Engineer: The site on the addiction module toxin RelE, from unclassified Theionarchaea, mixes exposed hydrophobic side chains with acidic groups and strand backbone. How does a nanobody cover the greasy parts while satisfying the polar ones?

Target: MSYDLTFSALALKKLKKLDKRNALHILKKLEKIAHSPAHFLEPLRRINAYKVRAGDYRIIVECDHEQEILFVMTLGHRSAIYKEIQRFKI

Starting nanobody: EVKLVESGGGLVQPGGSLRLSCAASGSTSSLKAMGWYRQTPGKQRDLVADIGRLGAAVYGDSVKGRFTISRDNTKNTVYLQMNSLKPEDTAVYYCYGQAGILKFYWGQGTQVTVSS

Backbone model:
Amino acid sequence: MSYDLTFSALALKKLKKLDKRNALHILKKLEKIAHSPAHFLEPLRRINAYKVRAGDYRIIVECDHEQEILFVMTLGHRSAIYKEIQRFKI
Amino acid sequence: EVKLVESGGGLVQPGGSLRLSCAASGSTSSLKAMGWYRQTPGKQRDLVADIGRLGAAVYGDSVKGRFTISRDNTKNTVYLQMNSLKPEDTAVYYCYGQAGILKFYWGQGTQVTVSS
Repeated sequence: MSYDLTFSALALKKLKKLDKRNALHILKKLEKIAHSPAHFLEPLRRINAYKVRAGDYRIIVECDHEQEILFVMTLGHRSAIYKEIQRFKI
Repeated sequence: EVKLVESGGGLVQPGGSLRLSCAASGSTSSLKAMGWYRQTPGKQRDLVADIGRLGAAVYGDSVKGRFTISRDNTKNTVYLQMNSLKPEDTAVYYCYGQAGILKFYWGQGTQVTVSS
């Protein structure tokens, strides 16, 4: 079964700023992950969230297995994503 | 159908605190994320905070460290604790709920005014 995708306002803003090729690549990866999340999700330390790789980009998600929802918190280039992760506290 | 009702807005002095609430009713099981935006006249709409069902929170840069979003799924209510308020925080605050990628519900807004 496919998980439902939702996006934070921050993630949507960042996605809209990417060129079309990179945005499409990220969206295709998210669709693939939604069909079988367990194979793609890398747990993050200290927060209840996961990192996903999509080429040079990293996507940070909350995954609710009970409700089958992926919540895309933020995304960014691999060189910048670590700084973004430091912003989150649960 | 989901209905969102904000409360808790008002007038407060700089440095003060307010807590906003947003209660959802109707088909609330469809809500996956909830959050707050604010609108200042003459300025672009500003993200305040988003929160997922498990409590993962995302904040706008201008409020990080001062505001805290939380959510009570049993009451279908999202809260925004606003501390160390500044005149720049004066705005209409809108609650929203996201039921799908392009499916959003919005409240009518509540005014927050930070003034001496």

Analyst: Every structure here is modeled, so each effect on binding is a prediction rather than a measurement. Numbering runs sequentially along each chain, with no antibody scheme. Substituted residues are the binder's, and their partners are the target's.

Engineer: Is binding better after T28→V + R53→N, or not?

Analyst: Predicted to be better, yes. Position 28 in CDR1 has no steady contact either way. In CDR2, N53 keeps the backbone hydrogen bond to target E62 and trades a salt bridge with D64 for a hydrogen bond. The contacts don't clearly explain the gain. This variant becomes the parent sequence.

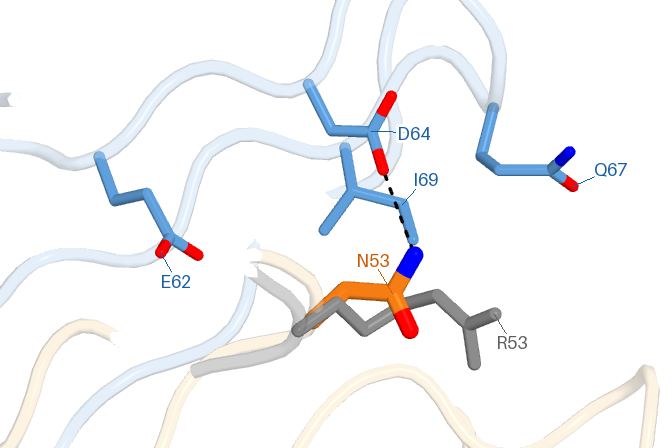
R53→N beside target E62, D64, Q67 and I69, with the old side chain gray, the new one orange and the target blue. Each close-up shows one of several predicted models, with close polar atoms joined by dashes; a bond that most other predictions lack is treated as absent in the text.

Engineer: Does L54→A + A56→S raise, lower or preserve binding?

Analyst: It lowers predicted binding sharply. Both CDR2 residues still grip target E62, and serine adds a hydrogen bond, but the pose shifts. Losing leucine's bulk or putting a hydroxyl against M73 may be costly.

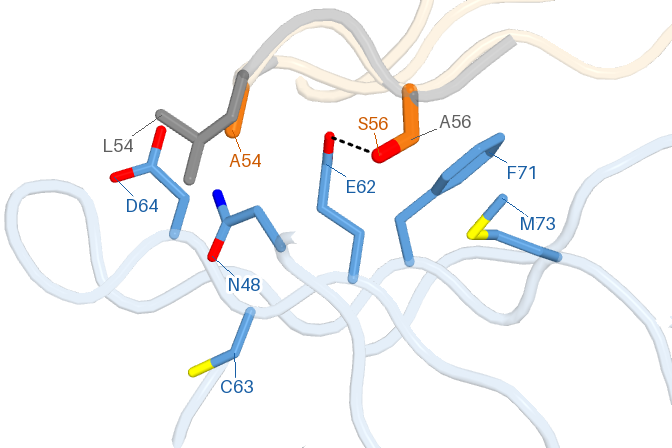
L54→A and A56→S near target E62, D64 and M73.

Engineer: Gain, loss or no change from V58→I + I101→V?

Analyst: A large predicted loss. In CDR2, isoleucine keeps target L10, M73 and F88 but loses S8. In CDR3, the shorter valine leaves F7 and only grazes L5. Even these conservative swaps seem to disturb the fit.

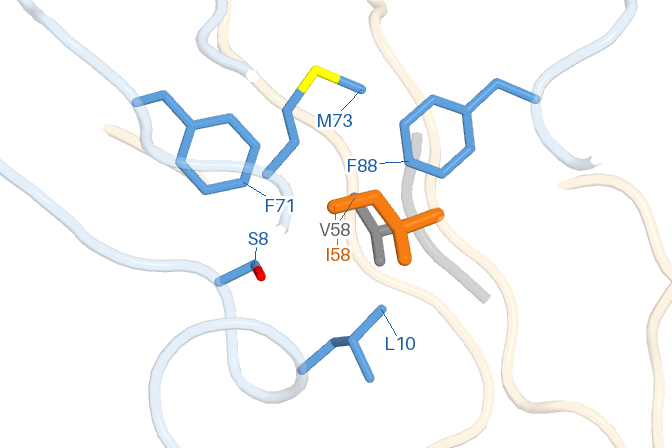
V58→I among target S8, L10, M73 and F88.

Engineer: What's the binding outcome of G52→A + L54→M + Q98→A?

Analyst: A steep predicted reduction, with no reliable pose to inspect. Alanine cannot make the side-chain hydrogen bond that CDR3's Q98 offers the backbone of target F7, though either CDR2 substitution could also be responsible.

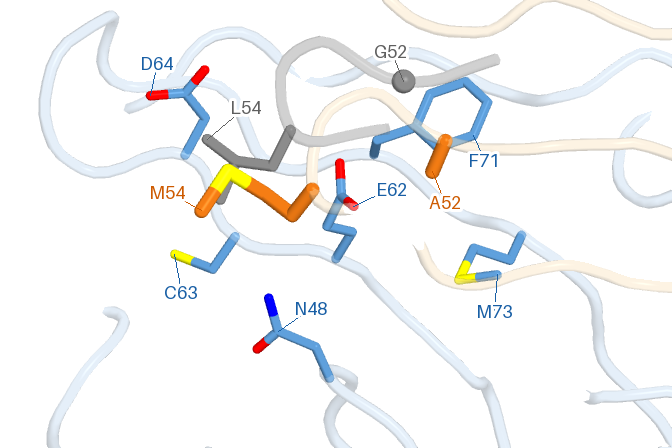
G52→A and L54→M near target E62, D64 and F71.

Engineer: In your opinion, does A56→G + G100→S push affinity up or down?

Analyst: Down, by prediction. Glycine lacks the methyl that rests on target E62 and M73, and binder N53 loses D64 and I69, suggesting a looser CDR2. Position 100 in CDR3 has little contact to lose.

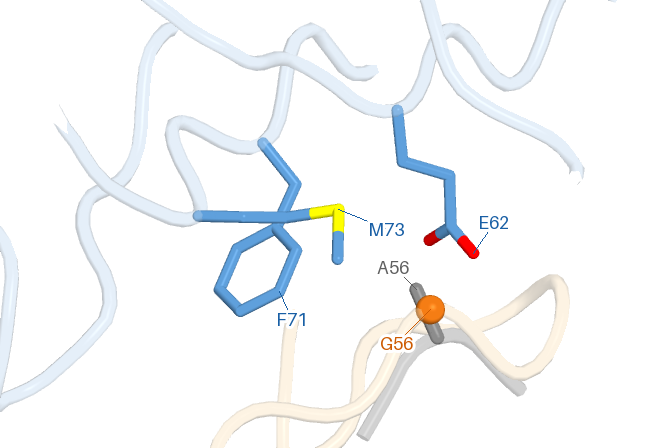
A56→G beside target E62, F71 and M73.

Engineer: Is binding better after D50→E + I101→T?

Analyst: Yes, in the model. The pose shifts: CDR2 position 50 leaves target S8 and A9 for F71, which binder Q98 now touches too. Threonine replaces packing on F7 with a hydrogen bond to its backbone, plausibly satisfying an exposed strand edge. Both substitutions carry forward.

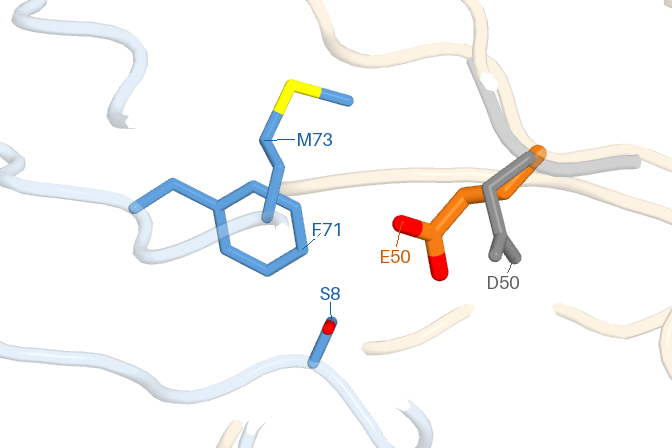
D50→E near target S8, F71 and M73, with the old binder laid onto the new pose.

Engineer: Indicate whether K32→L + L54→S raises, lowers or preserves binding.

Analyst: It lowers computed binding. Leucine keeps CDR1's packing but forfeits the salt bridge with target D4. Serine hydrogen-bonds to E62, yet the pose moves and binder G55 and A56 lose their backbone bonds to that glutamate.

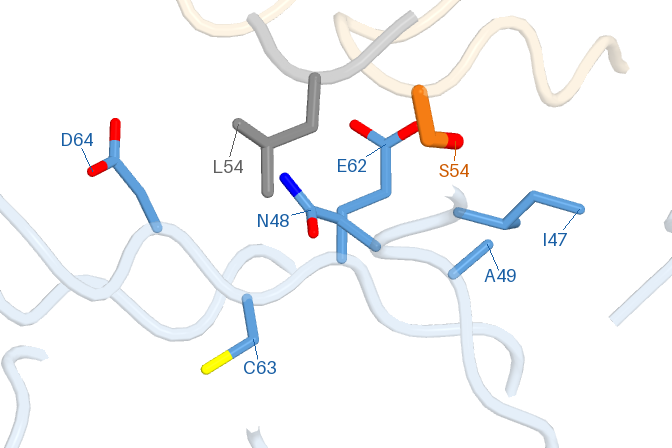
L54→S near target N48, E62 and D64.

Engineer: Gain, loss or no change from G55→P + A57→L?

Analyst: A heavy predicted loss, and the pose is uncertain. Proline has no backbone NH to donate to target E62, a likely problem. Leucine also adds bulk where alanine just brushes R87 and F88.

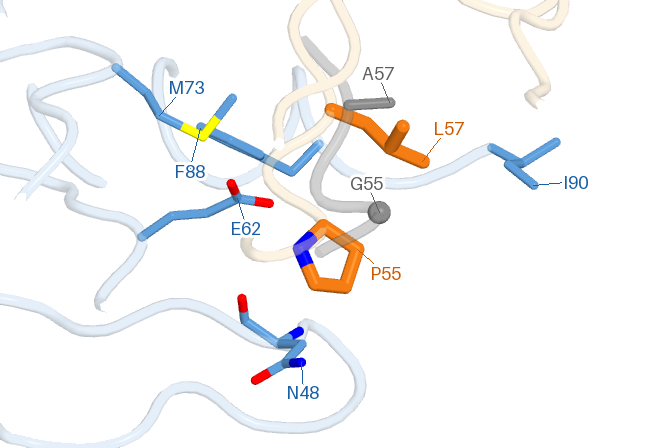
G55→P and A57→L near target E62 and F88, laid onto the parent's pose.

Engineer: What's the outcome of N53→R + T101→I?

Analyst: A large reduction in predicted binding. Restoring these starting residues recovers the salt bridge with target D64 and packing on F7. However, the hydrogen bond to F7's backbone goes, and binder E50 and Q98 leave F71. The salt bridge apparently cannot compensate.

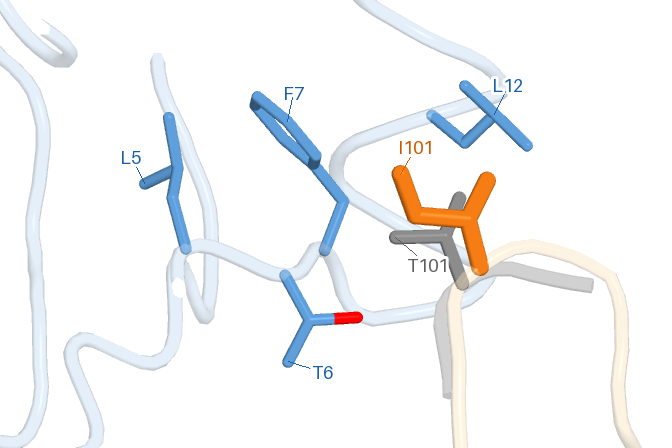
T101→I beside target L5, T6, F7 and L12.

Engineer: Does N53→D + G55→E push affinity up or down?

Analyst: Far down, the model says, with no trustworthy pose. Both add negative charge to the loop facing target E62 and D64, so repulsion is a reasonable inference.

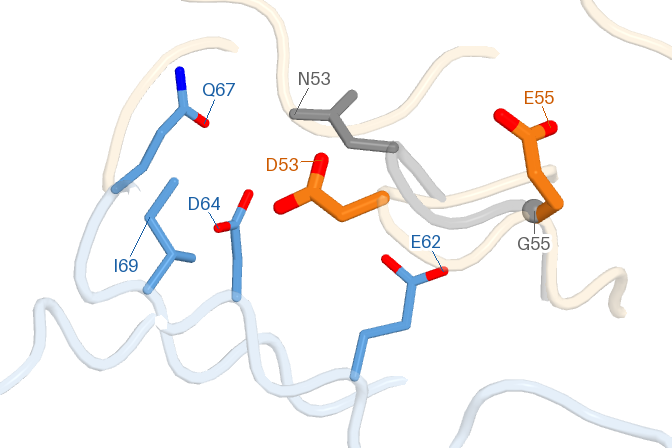
N53→D and G55→E near target E62 and D64, laid onto the parent's pose.

Engineer: Is binding better after L54→W + Q98→L + T101→F, or not?

Analyst: Not. It's predicted to be much worse, and the placement is unreliable. Both polar side chains bonding to the backbone of target F7 turn hydrophobic, while tryptophan may crowd E62 and D64.

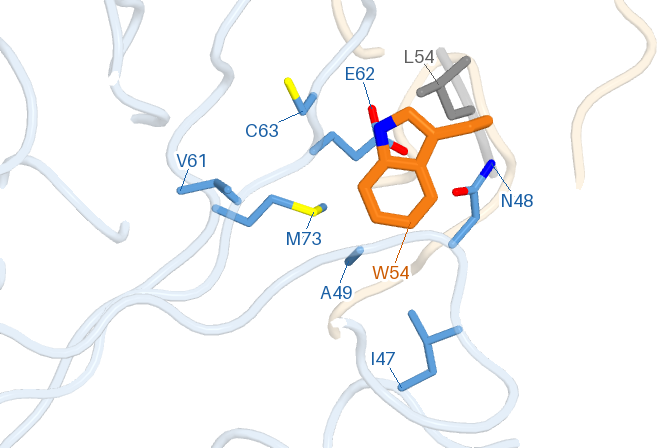
L54→W near target N48, E62 and C63, laid onto the parent's pose.

Engineer: Does K32→L + Q98→T raise, lower or preserve binding?

Analyst: It lowers expected binding. Leucine again drops the salt bridge to target D4, and the shorter threonine keeps F71 but misses F7's backbone. New packing by binder F104 on S8 and L12 seems insufficient in exchange.

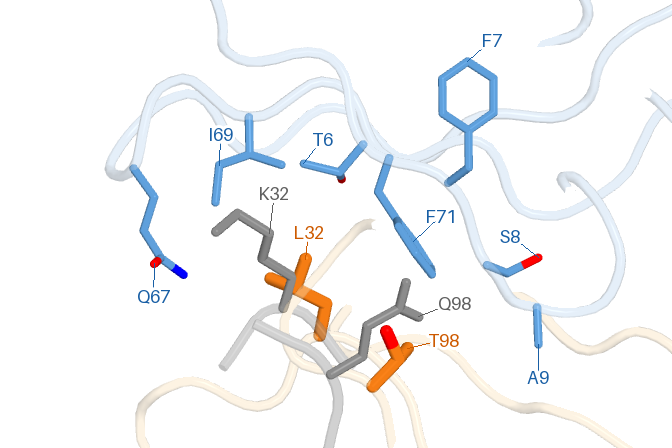
K32→L and Q98→T near target T6, F7, I69 and F71.

Engineer: Gain, loss or no change from E50→M + L54→I + V58→Y?

Analyst: A large predicted gain. Methionine replaces a carboxylate and settles on target S8, L10 and M73, a mostly hydrophobic patch. Tyrosine keeps R87 and F88, reaches L10 and T74, and hydrogen-bonds to E84. Isoleucine preserves leucine's contacts, and binder A57 pairs backbones with K89. Better burial probably helps, though no substitution is isolated. All three join the parent sequence.

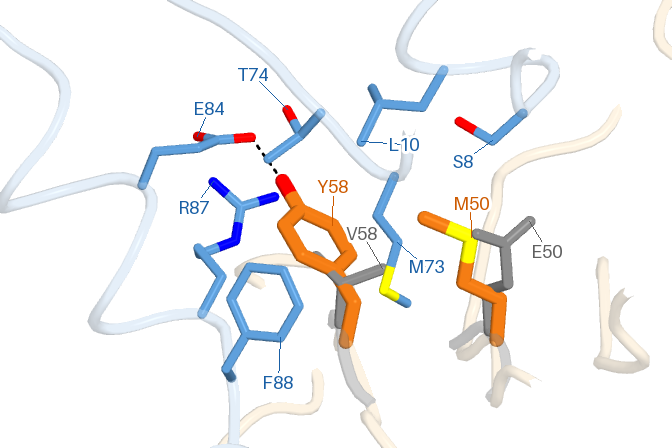
E50→M and V58→Y among target S8, L10, M73, E84 and F88.

Engineer: What's the binding outcome of I54→R + T101→Y?

Analyst: A severe predicted reduction, without a credible pose. Arginine looks complementary to target E62 and D64, but may fit poorly. Tyrosine displaces the small threonine that bonds to F7 and touches L12.

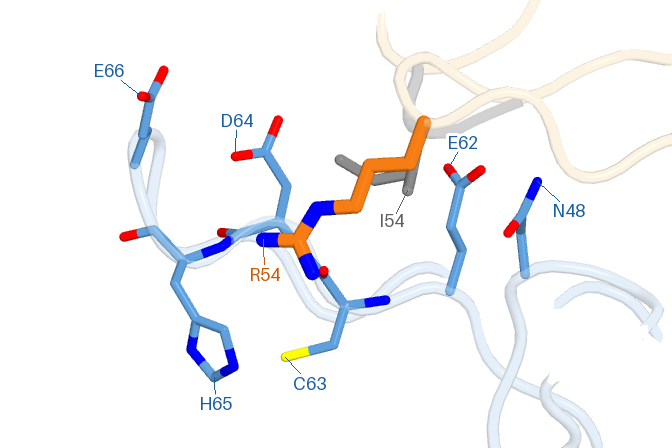
I54→R near target E62, D64 and E66, laid onto the parent's pose.

Engineer: Your view on G52→Y + Y58→W: affinity up or down?

Analyst: Well down, as modeled. Tyrosine adds contacts with target F71, M73 and F88, but the pose shifts and binder K32 loses D4. Tryptophan keeps the E84 bond while giving up T74 and R87. Bulk at 52 may push the binder out of place.

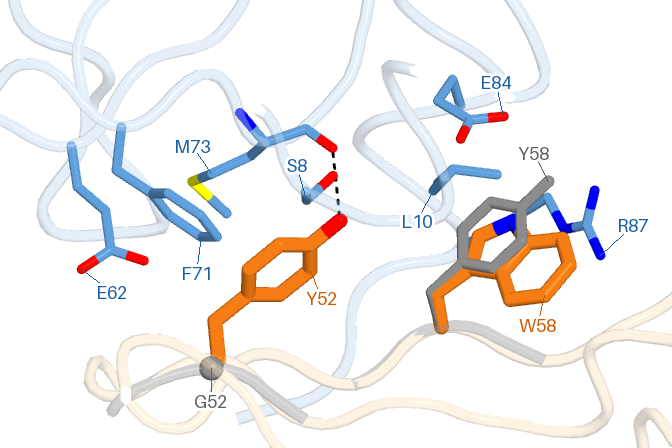
G52→Y and Y58→W near target F71, M73 and E84, with the old binder laid onto the new pose.

Engineer: Is binding better after G52→L + Y59→D?

Analyst: No, it's predicted to be far worse. Leucine reaches target F71 and M73, and binder K32 again loses D4, consistent with crowding at 52. At CDR2 position 59, aspartate gives up packing on K89 and backbone pairing with R87.

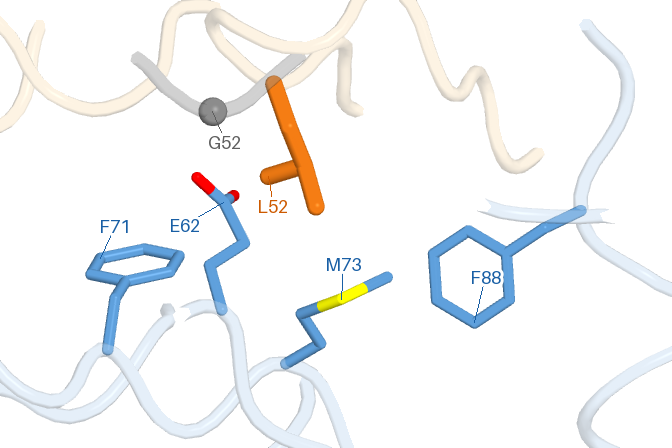
G52→L beside target E62, F71, M73 and F88.

Engineer: Does A33→I + G55→S raise, lower or preserve binding?

Analyst: It lowers predicted binding greatly. CDR1 position 33 still touches target F71, and 55 still bonds to E62, though binder A56 loses N48 and Y59 loses a bond to R87. The contacts explain little; these positions may need to stay small.

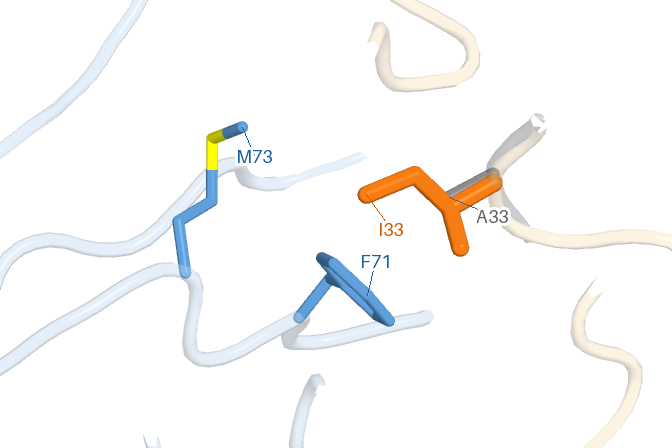
A33→I beside target F71 and M73.

Engineer: Gain, loss or no change from S29→K + G100→S?

Analyst: No real change is predicted, and the parent sequence stays. Before and after, CDR1 position 29 only skims target Q67, and position 100 skims T6. This hints that A56→G drove the earlier loss alongside G100→S, although the parent differs.

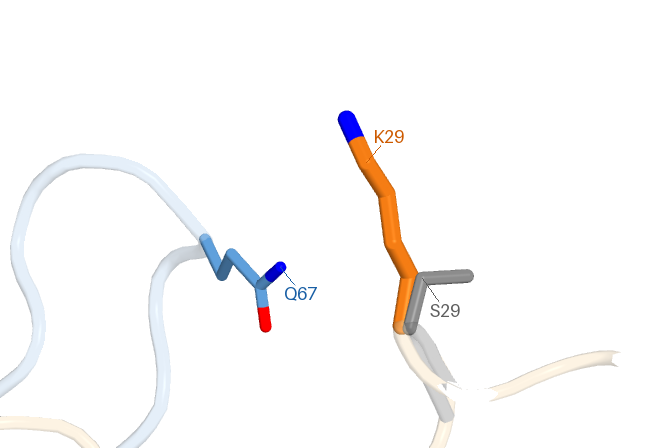
S29→K near target Q67.

Engineer: Which design comes out best overall?

Analyst: The one carrying T28→V + D50→M + R53→N + L54→I + V58→Y + I101→T, predicted to bind far better than the start, with a confidently modeled interface.

Final nanobody: EVKLVESGGGLVQPGGSLRLSCAASGSVSSLKAMGWYRQTPGKQRDLVAMIGNIGAAYYGDSVKGRFTISRDNTKNTVYLQMNSLKPEDTAVYYCYGQAGTLKFYWGQGTQVTVSS

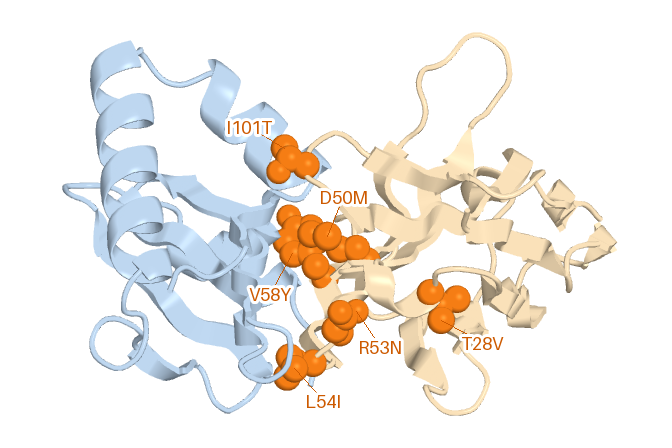
The final complex, with the target pale blue, the binder pale orange and side chains differing from the start as orange spheres.

Engineer: So what does this target want?

Analyst: The predictions favor a compact CDR2 whose backbone, from binder 53 to 56, bonds to target E62, with a branched aliphatic residue at 54, glycine at 52 and 55, and alanine at 56. They favor methionine at 50 over target L10 and M73, and tyrosines at 58 and 59 along the stretch from E84 to K89. Binder K32 supplies positive charge for target D4, while polar Q98 and T101 satisfy F7's backbone.

They disfavor bulk at binder 33 and 52, acidic side chains facing target E62 and D64, and hydrophobic replacements for those polar anchors. Since substitutions come in groups, each single-position preference remains an inference.